Recognition of the CIDEB CIDE-N domain by a helical minibinder

The target was the CIDE-N domain of the human lipid transferase CIDEB: PQRPFRVCDHKRTIRKGLTAATRQELLAKALETLLLNGVLTLVLEEDGTAVDSEDFFQLLEDDTCLMVLQSGQSWSP

The starting binder had 86 residues: MRDLEEIERLLREVERVLRDTEDLREALRILRRAIRLMRGDMREIGEALARMIEAAMSAPPEEKREEVRKLRYLVRRLERMARREQ

A model of the two together, with the target as the first chain:
């Protein structure tokens, strides 16, 4: 079942609400919606914790704020 | 409800142990006491957290810090659930 998330770019200038059932689906939608390219990594917006597995993704709360990073980008406060 | 207050107290202690010591065995011991008091969705998430702590005990040293961050997220999620139910 698809669940809602809030997704932003690394500078927090673009924010979108997206729904997804899997981590892979969320990243695909973020790539398209935020007009990004390349391989993306997913982290928690709050503290940069890596969301690097499907198992952990499934344990995230609905409406969790996530950040997507392009190659060479890093999380910052 | 007194169970929810005790659950929250135990979860705060789990968070403290993870934050201050990263002593996974101690964190797991305390979490299991909290799980016995849990019901429904909270218990399911608690059981998943327990399995993640067990897996983290076997993680390579270079991965443990990141795994502990994930564990602390889940503890805080459980704390919010317990508070919300009170």

The site consisted largely of target loops, with the hydrophobic residues L44, F56, L59 and L60 accompanied by the acidic D47, D52 and E61. The binder met it mainly through helix 4, which presented Y73 and L74 to the hydrophobic patch and several basic side chains to the acids. All structures and binding effects described here were computed rather than measured, and remain predictions however reasonable they look. Every mutation was made in the binder, on the current lead, meaning the best design up to that point.

1. K70F with R80N came out far behind the starting design in the prediction. In helix 4, K70 had paired with target D52 and lain against F56, while R80 had paired with target E61. The variant gave up both positive charges and could not be placed reliably on the target, but the two mutations could not be judged separately.

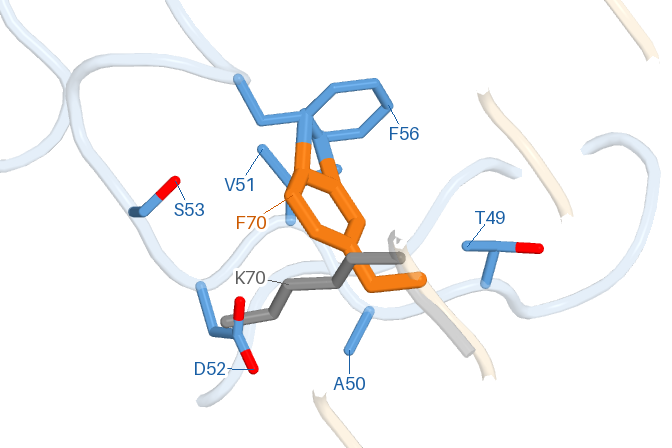
K70F near target T49, A50, V51, D52, S53 and F56, with the old binder laid onto the new pose, the old side chain gray, the new one orange and target residues blue. Here and below, any dashes link polar atoms that lie close in one sampled model; a bond that most other predictions lack is treated as absent in the text.

2. M52W, E66Q and Y73M together fell far behind, with no dependable model of the complex. M52 in helix 3 had only grazed the target, and E66 had hydrogen-bonded to the backbone of target A50. Y73 had packed against target L44, F56 and L60 while hydrogen-bonding to T64 and the E61 backbone. Methionine has neither ring nor hydroxyl, which made Y73M a plausible but unproven cause.

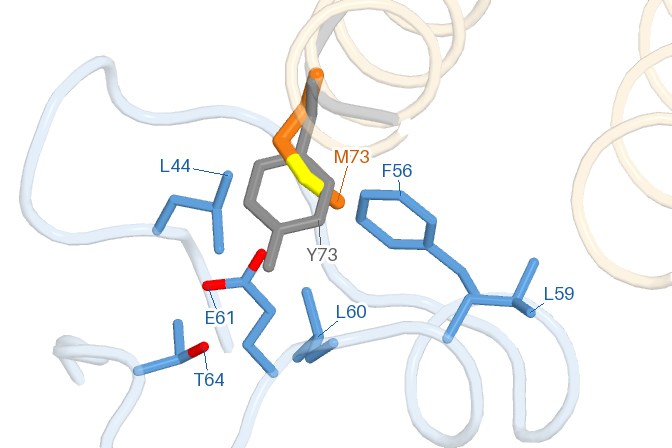
Y73M among target L44, F56, L59, L60, E61 and T64.

3. R69Q with K70F was predicted to be far behind the start, and its binding arrangement was uncertain. R69 had rested on target T49, next to the part of the loop that K70 engaged. Two positive charges had again been taken from a helix facing an acidic surface, and suspicion fell on the recurring K70F.

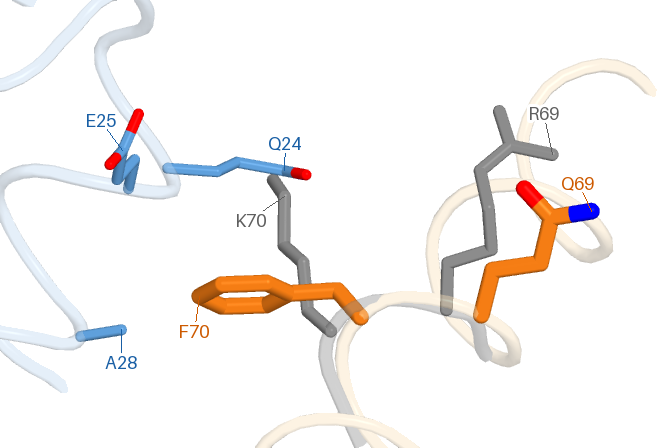
K70F and R69Q with target Q24, E25 and A28, the old binder laid onto the new pose.

4. L31I, K64R and E79R came out ahead in the prediction, and this variant became the current lead. Position 31 in helix 2 and positions 64 and 79 in helix 4 made no persistent target contact before or after, so the contacts did not explain the gain. A more positive net charge or altered packing within the binder might have contributed.

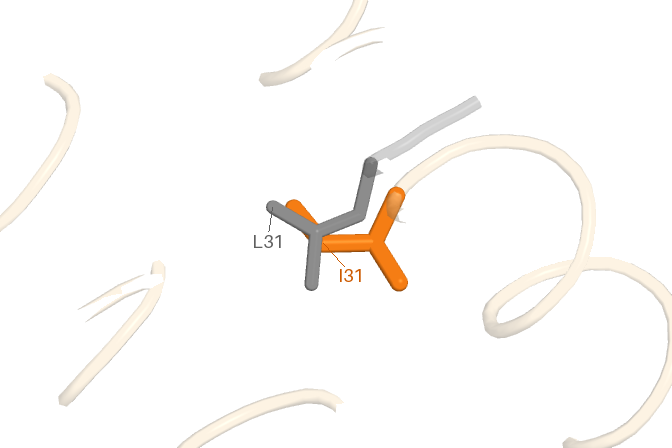
L31I, with no target residue close enough to be drawn.

5. K70Y with R80N finished far behind the current lead and yielded no trustworthy complex. The mutations removed the charges that had formed salt bridges to target D52 and E61. Tyrosine can pack and donate a hydrogen bond, but it cannot reproduce the flexible, positively charged reach of lysine.

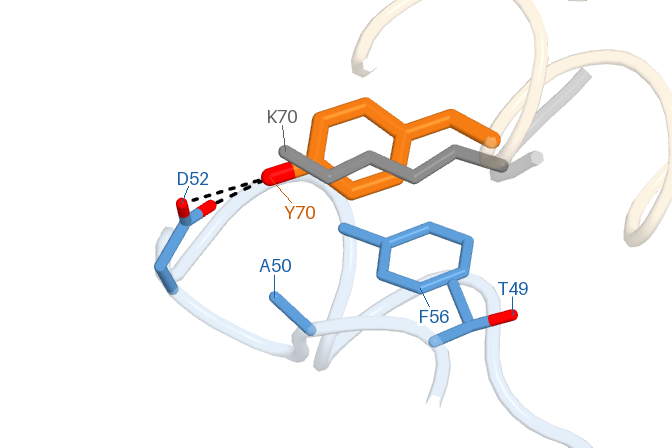
K70Y beside target T49, A50, D52 and F56.

6. R80N alone came out about level with the current lead and was not kept. The salt bridge to target E61 disappeared, while binder R69 gained a hydrogen bond to the backbone of target D47. R80 thus appeared dispensable, perhaps because binder R84 could also pair with E61. By inference, replacing K70 had been the main liability in variants 1 and 5.

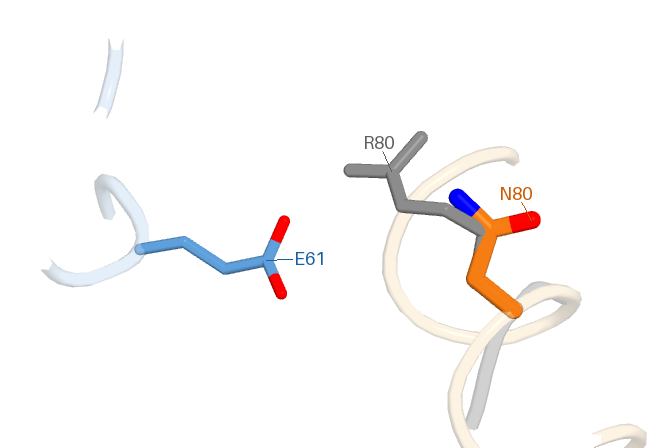
R80N beside target E61.

7. E5R, D41K and E44R left the prediction essentially unchanged, and the current lead stood. Position 5 in helix 1 and positions 41 and 44 in helix 3 had no lasting contact with the target in either form, although binder E66 picked up packing against target T49. Three charge reversals without benefit suggested that positive charge alone was not enough, even against an acidic site.

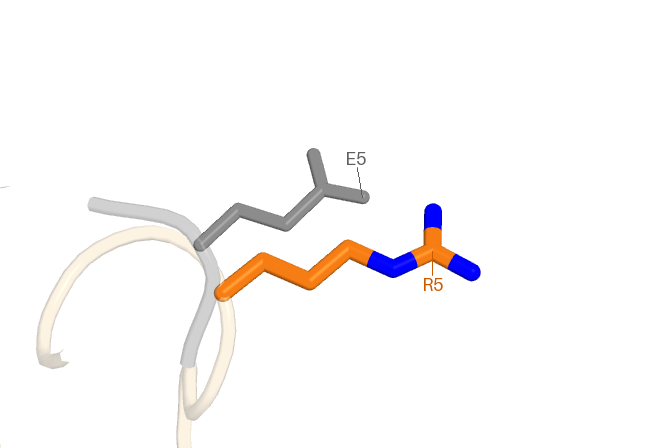
E5R, with no target residue within drawing distance.

8. A48L, E66V and Y73I put the variant far behind, without a reliable placement. A48 in helix 3 had touched target L59, E66 had held the A50 backbone, and Y73 had spanned the hydrophobic patch. Leucine might have crowded the space that suited alanine, and isoleucine lacks the reach and hydroxyl of tyrosine, but neither effect was isolated.

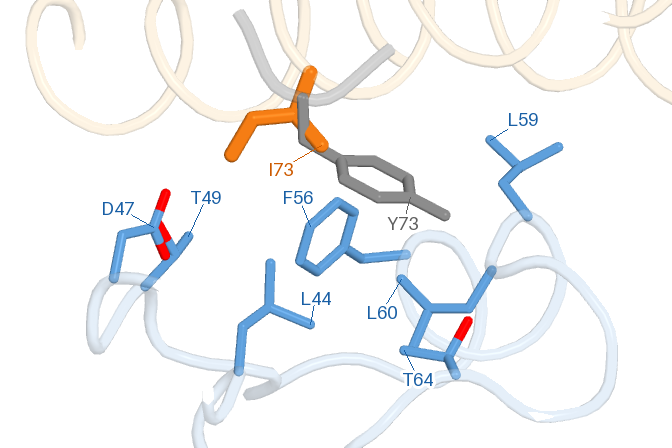
Y73I with target L44, D47, T49, F56, L59, L60 and T64.

9. E85A was roughly even with the current lead and was not carried forward. At the end of helix 4, neither glutamate nor alanine engaged the target consistently, so removing the charge cost no contact and added none.

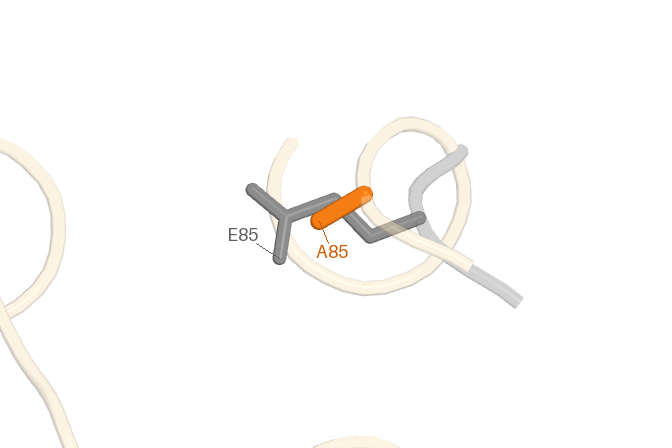
E85A, with no target residue near enough to show.

10. V17I, R19E and E66Y came out about level in the prediction and were set aside. The first two, in helix 1, stayed out of the interface. Y66 lost the hydrogen bond to the backbone of target A50, but packed against A50 and D52 and hydrogen-bonded to D52. Binder R69 also gained packing, a salt bridge and a backbone hydrogen bond with target D47. These additional contacts brought no net advantage.

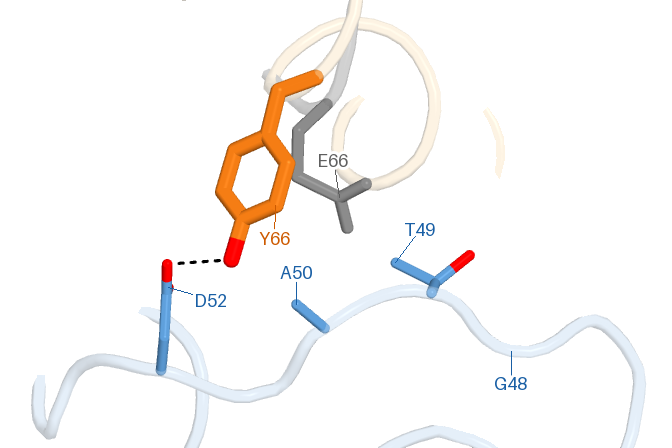
E66Y next to target G48, T49, A50 and D52.

11. With Y73R, L74M and R80A, the design dropped far behind and no credible complex emerged. Y73 and L74 had together covered target L44, F56, L59 and L60, and R80 had paired with E61. Since that salt bridge had already seemed expendable, the likelier cause lay at positions 73 and 74, particularly in offering a charged arginine to a nonpolar patch.

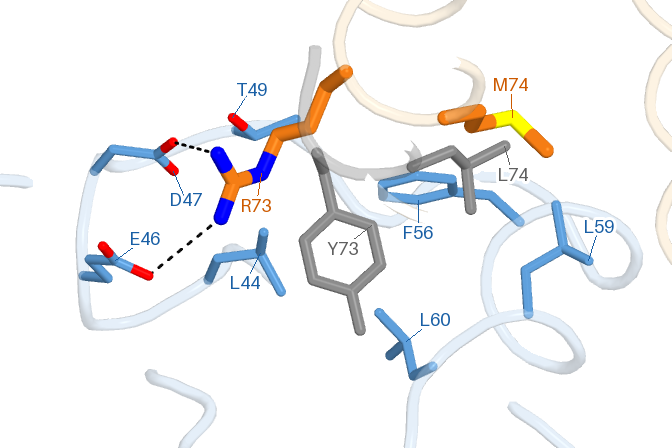
Y73R and L74M with target L44, E46, D47, T49, F56, L59 and L60.

12. M52F, E66V and R76Y roughly tied with the current lead, which was retained. F52 packed against target D55, F56 and L59, where methionine had made only glancing contact. Conversely, V66 lost the hydrogen bond to target A50, and Y76 lost the salt bridge to D47. Binder R69 gained a hydrogen bond to the backbone of target G48. Gains and losses might have cancelled, or each might have been small.

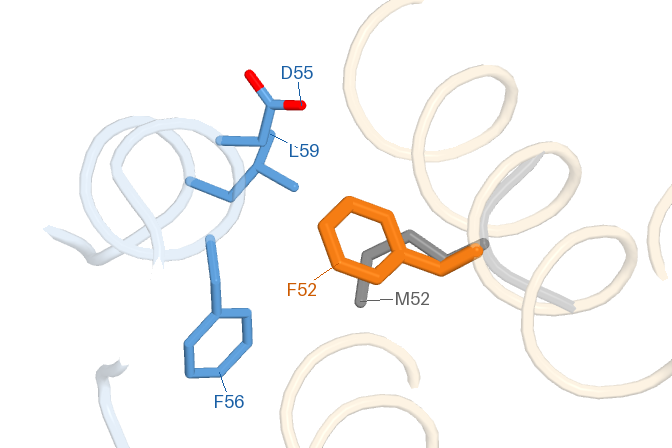
M52F beside target D55, F56 and L59.

13. The prediction placed E66Q, K70Y and R77H far behind, with the binder's position unresolved. E66 and R77 had hydrogen-bonded to the target backbone at A50 and L59, respectively, and K70 had engaged D52 and F56. The result matched every earlier aromatic replacement of K70, although the other mutations could have contributed.

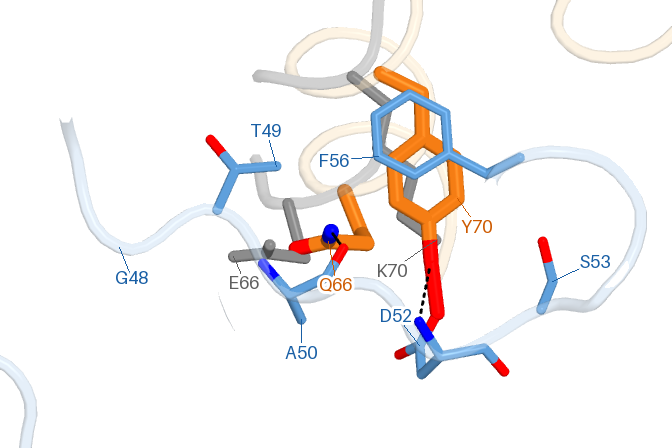
K70Y and E66Q with target G48, T49, A50, D52, S53 and F56.

14. L74E, on its own, came out far behind in the prediction. Leucine had packed against target F56 and L59, and with glutamate there the binder no longer docked convincingly. Burying a carboxylate against nonpolar side chains strips it of water without supplying a partner, which probably explained the loss. The acidic surroundings could have added repulsion.

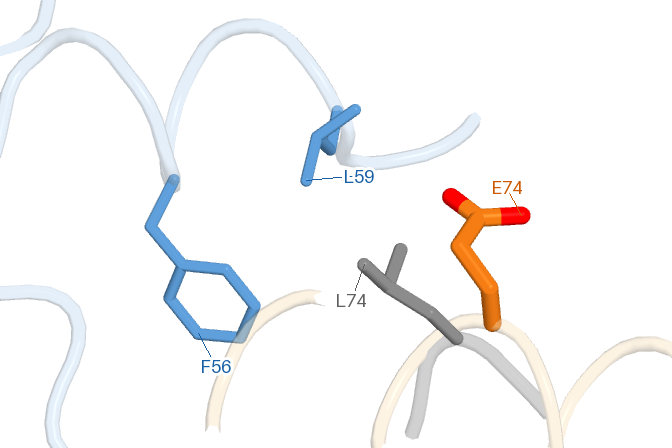
L74E facing target F56 and L59.

15. L49M edged slightly ahead and became the current lead. Neither residue at this helix 3 position made a sustained target contact, though binder R69 gained a hydrogen bond to the backbone of target D47. An indirect packing adjustment was conceivable, but the same bond had appeared in level variants and did not account for the gain.

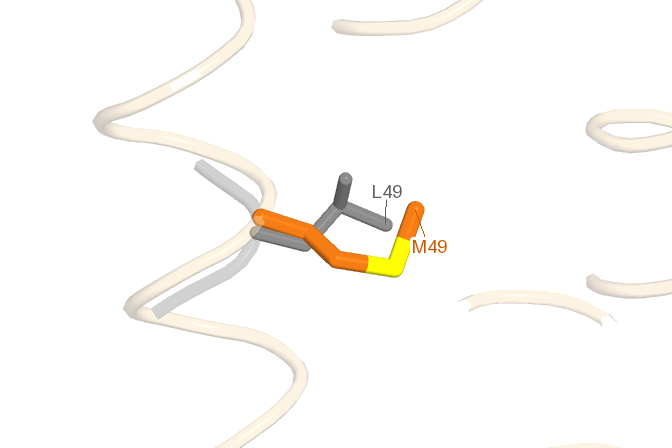
L49M, with no target residue close enough to appear.

16. V75T made no appreciable difference to the prediction and was not adopted. Although it followed L74 in helix 4, neither valine nor threonine held any steady contact with the target. Consecutive helical residues point about 100 degrees apart, so a tolerant position can adjoin a sensitive one.

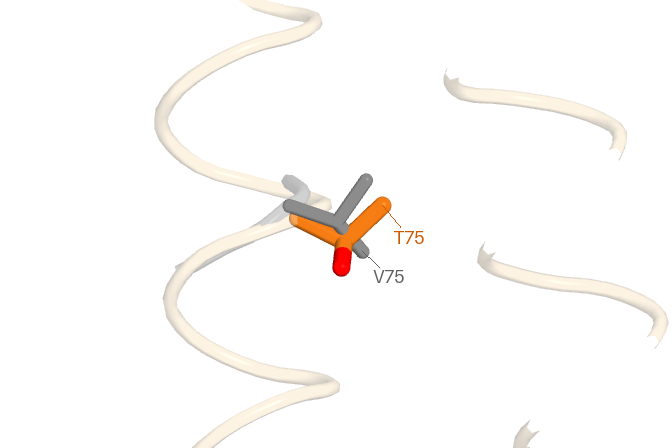
V75T, with no target residue in drawing range.

17. E66Q, R69L and L74S came out far behind the current lead. Q66 preserved the hydrogen bond to target A50, and L69 still lay against T49 but lost the bond to the D47 backbone. S74 scarcely reached target F56 and L59, and binder A48 lost its contact with L59 as well. In view of L74E, thinner coverage of the hydrophobic patch seemed the likeliest cause, though R69L might have shared in it.

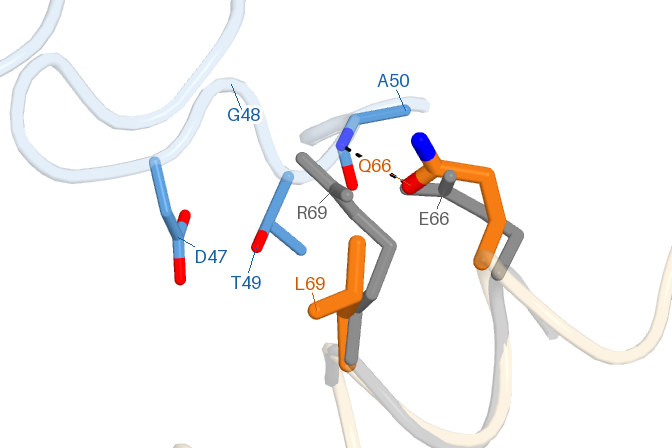
E66Q and R69L along target D47, G48, T49 and A50.

18. E66I with R77F came out ahead in the prediction and became the current lead. I66 only brushed target A50 and D52, while F77 kept the packing against E61, so the backbone hydrogen bonds to target A50 and L59 were both lost. Binder R69 gained a salt bridge to target D47. Removing a negative charge near the acidic loop might have helped, but variants 10 and 12 had also removed it, alongside other mutations, without gaining.

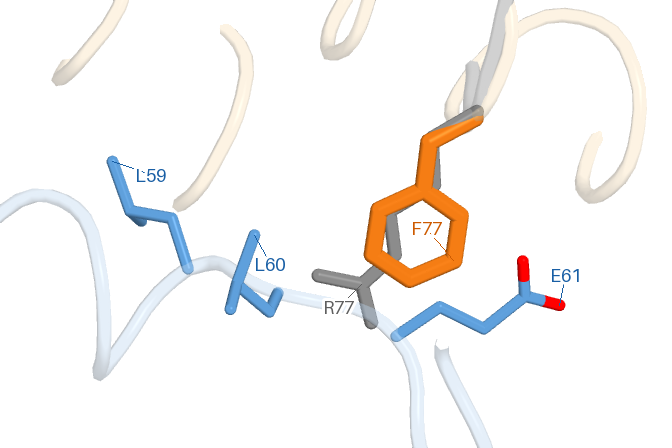
R77F near target L59, L60 and E61.

19. The reversion F77R finished about level, so the current lead kept F77. Arginine recovered its hydrogen bond to the backbone of target L59. Meanwhile binder R69 and R84 lost their salt bridges to target D47 and E61, binder Y73 lost its hydrogen bond to target T64, and binder E67 approached the like-charged target D52. The tie suggested that E66I had supplied more of the preceding gain than R77F.

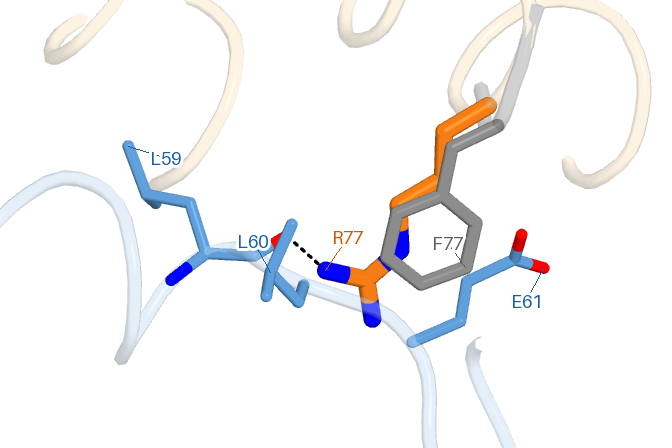
F77R near target L59, L60 and E61.

The best design overall was variant 18, carrying L31I, L49M, K64R, E66I, R77F and E79R. It came out far ahead of the start in the prediction, with a confidently modelled interface.

Its sequence was: MRDLEEIERLLREVERVLRDTEDLREALRIIRRAIRLMRGDMREIGEAMARMIEAAMSAPPEERRIEVRKLRYLVRFLRRMARREQ

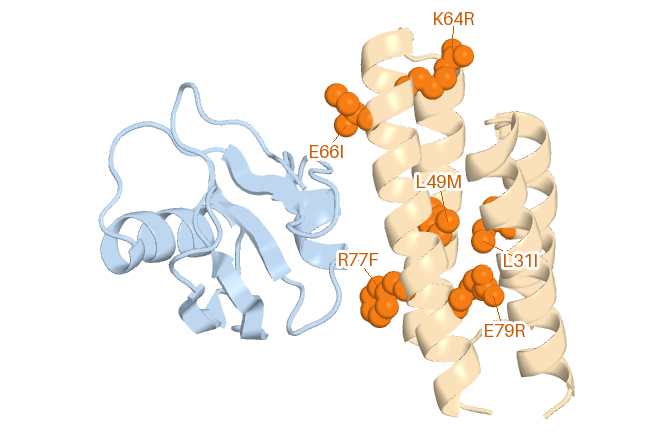
The whole final complex, with the target pale blue, the binder pale orange and the side chains that differ from the start as orange spheres.

The predictions favored a helix that covered the target's hydrophobic patch and met the nearby acids with well-placed basic residues. At its center were tyrosine at binder position 73, combining packing against target L44, F56 and L60 with hydrogen bonds, and leucine at 74, covering F56 and L59. Lysine at 70 joined the two kinds of recognition by pairing with target D52 while lying against F56. The evidence was most direct for L74, strong by comparison for K70, and limited to combined mutations for Y73.

The rim appeared more permissive. In the best design, binder R69 and R76 paired with target D47, and R80 and R84 with target E61, yet R76 and R80 were each replaced in variants that stayed level. Position 77 accepted phenylalanine or arginine, and position 66 did well with isoleucine and no hydrogen bond. The small A48 against target L59, like R69, was changed only in combinations that fell behind, so keeping both was the cautious reading. The predictions disfavored acidic or small polar residues at 74, aromatic residues at 70, and variants with methionine, isoleucine or arginine at 73. Neither extra contacts nor positive charge added away from the site reliably improved predicted binding.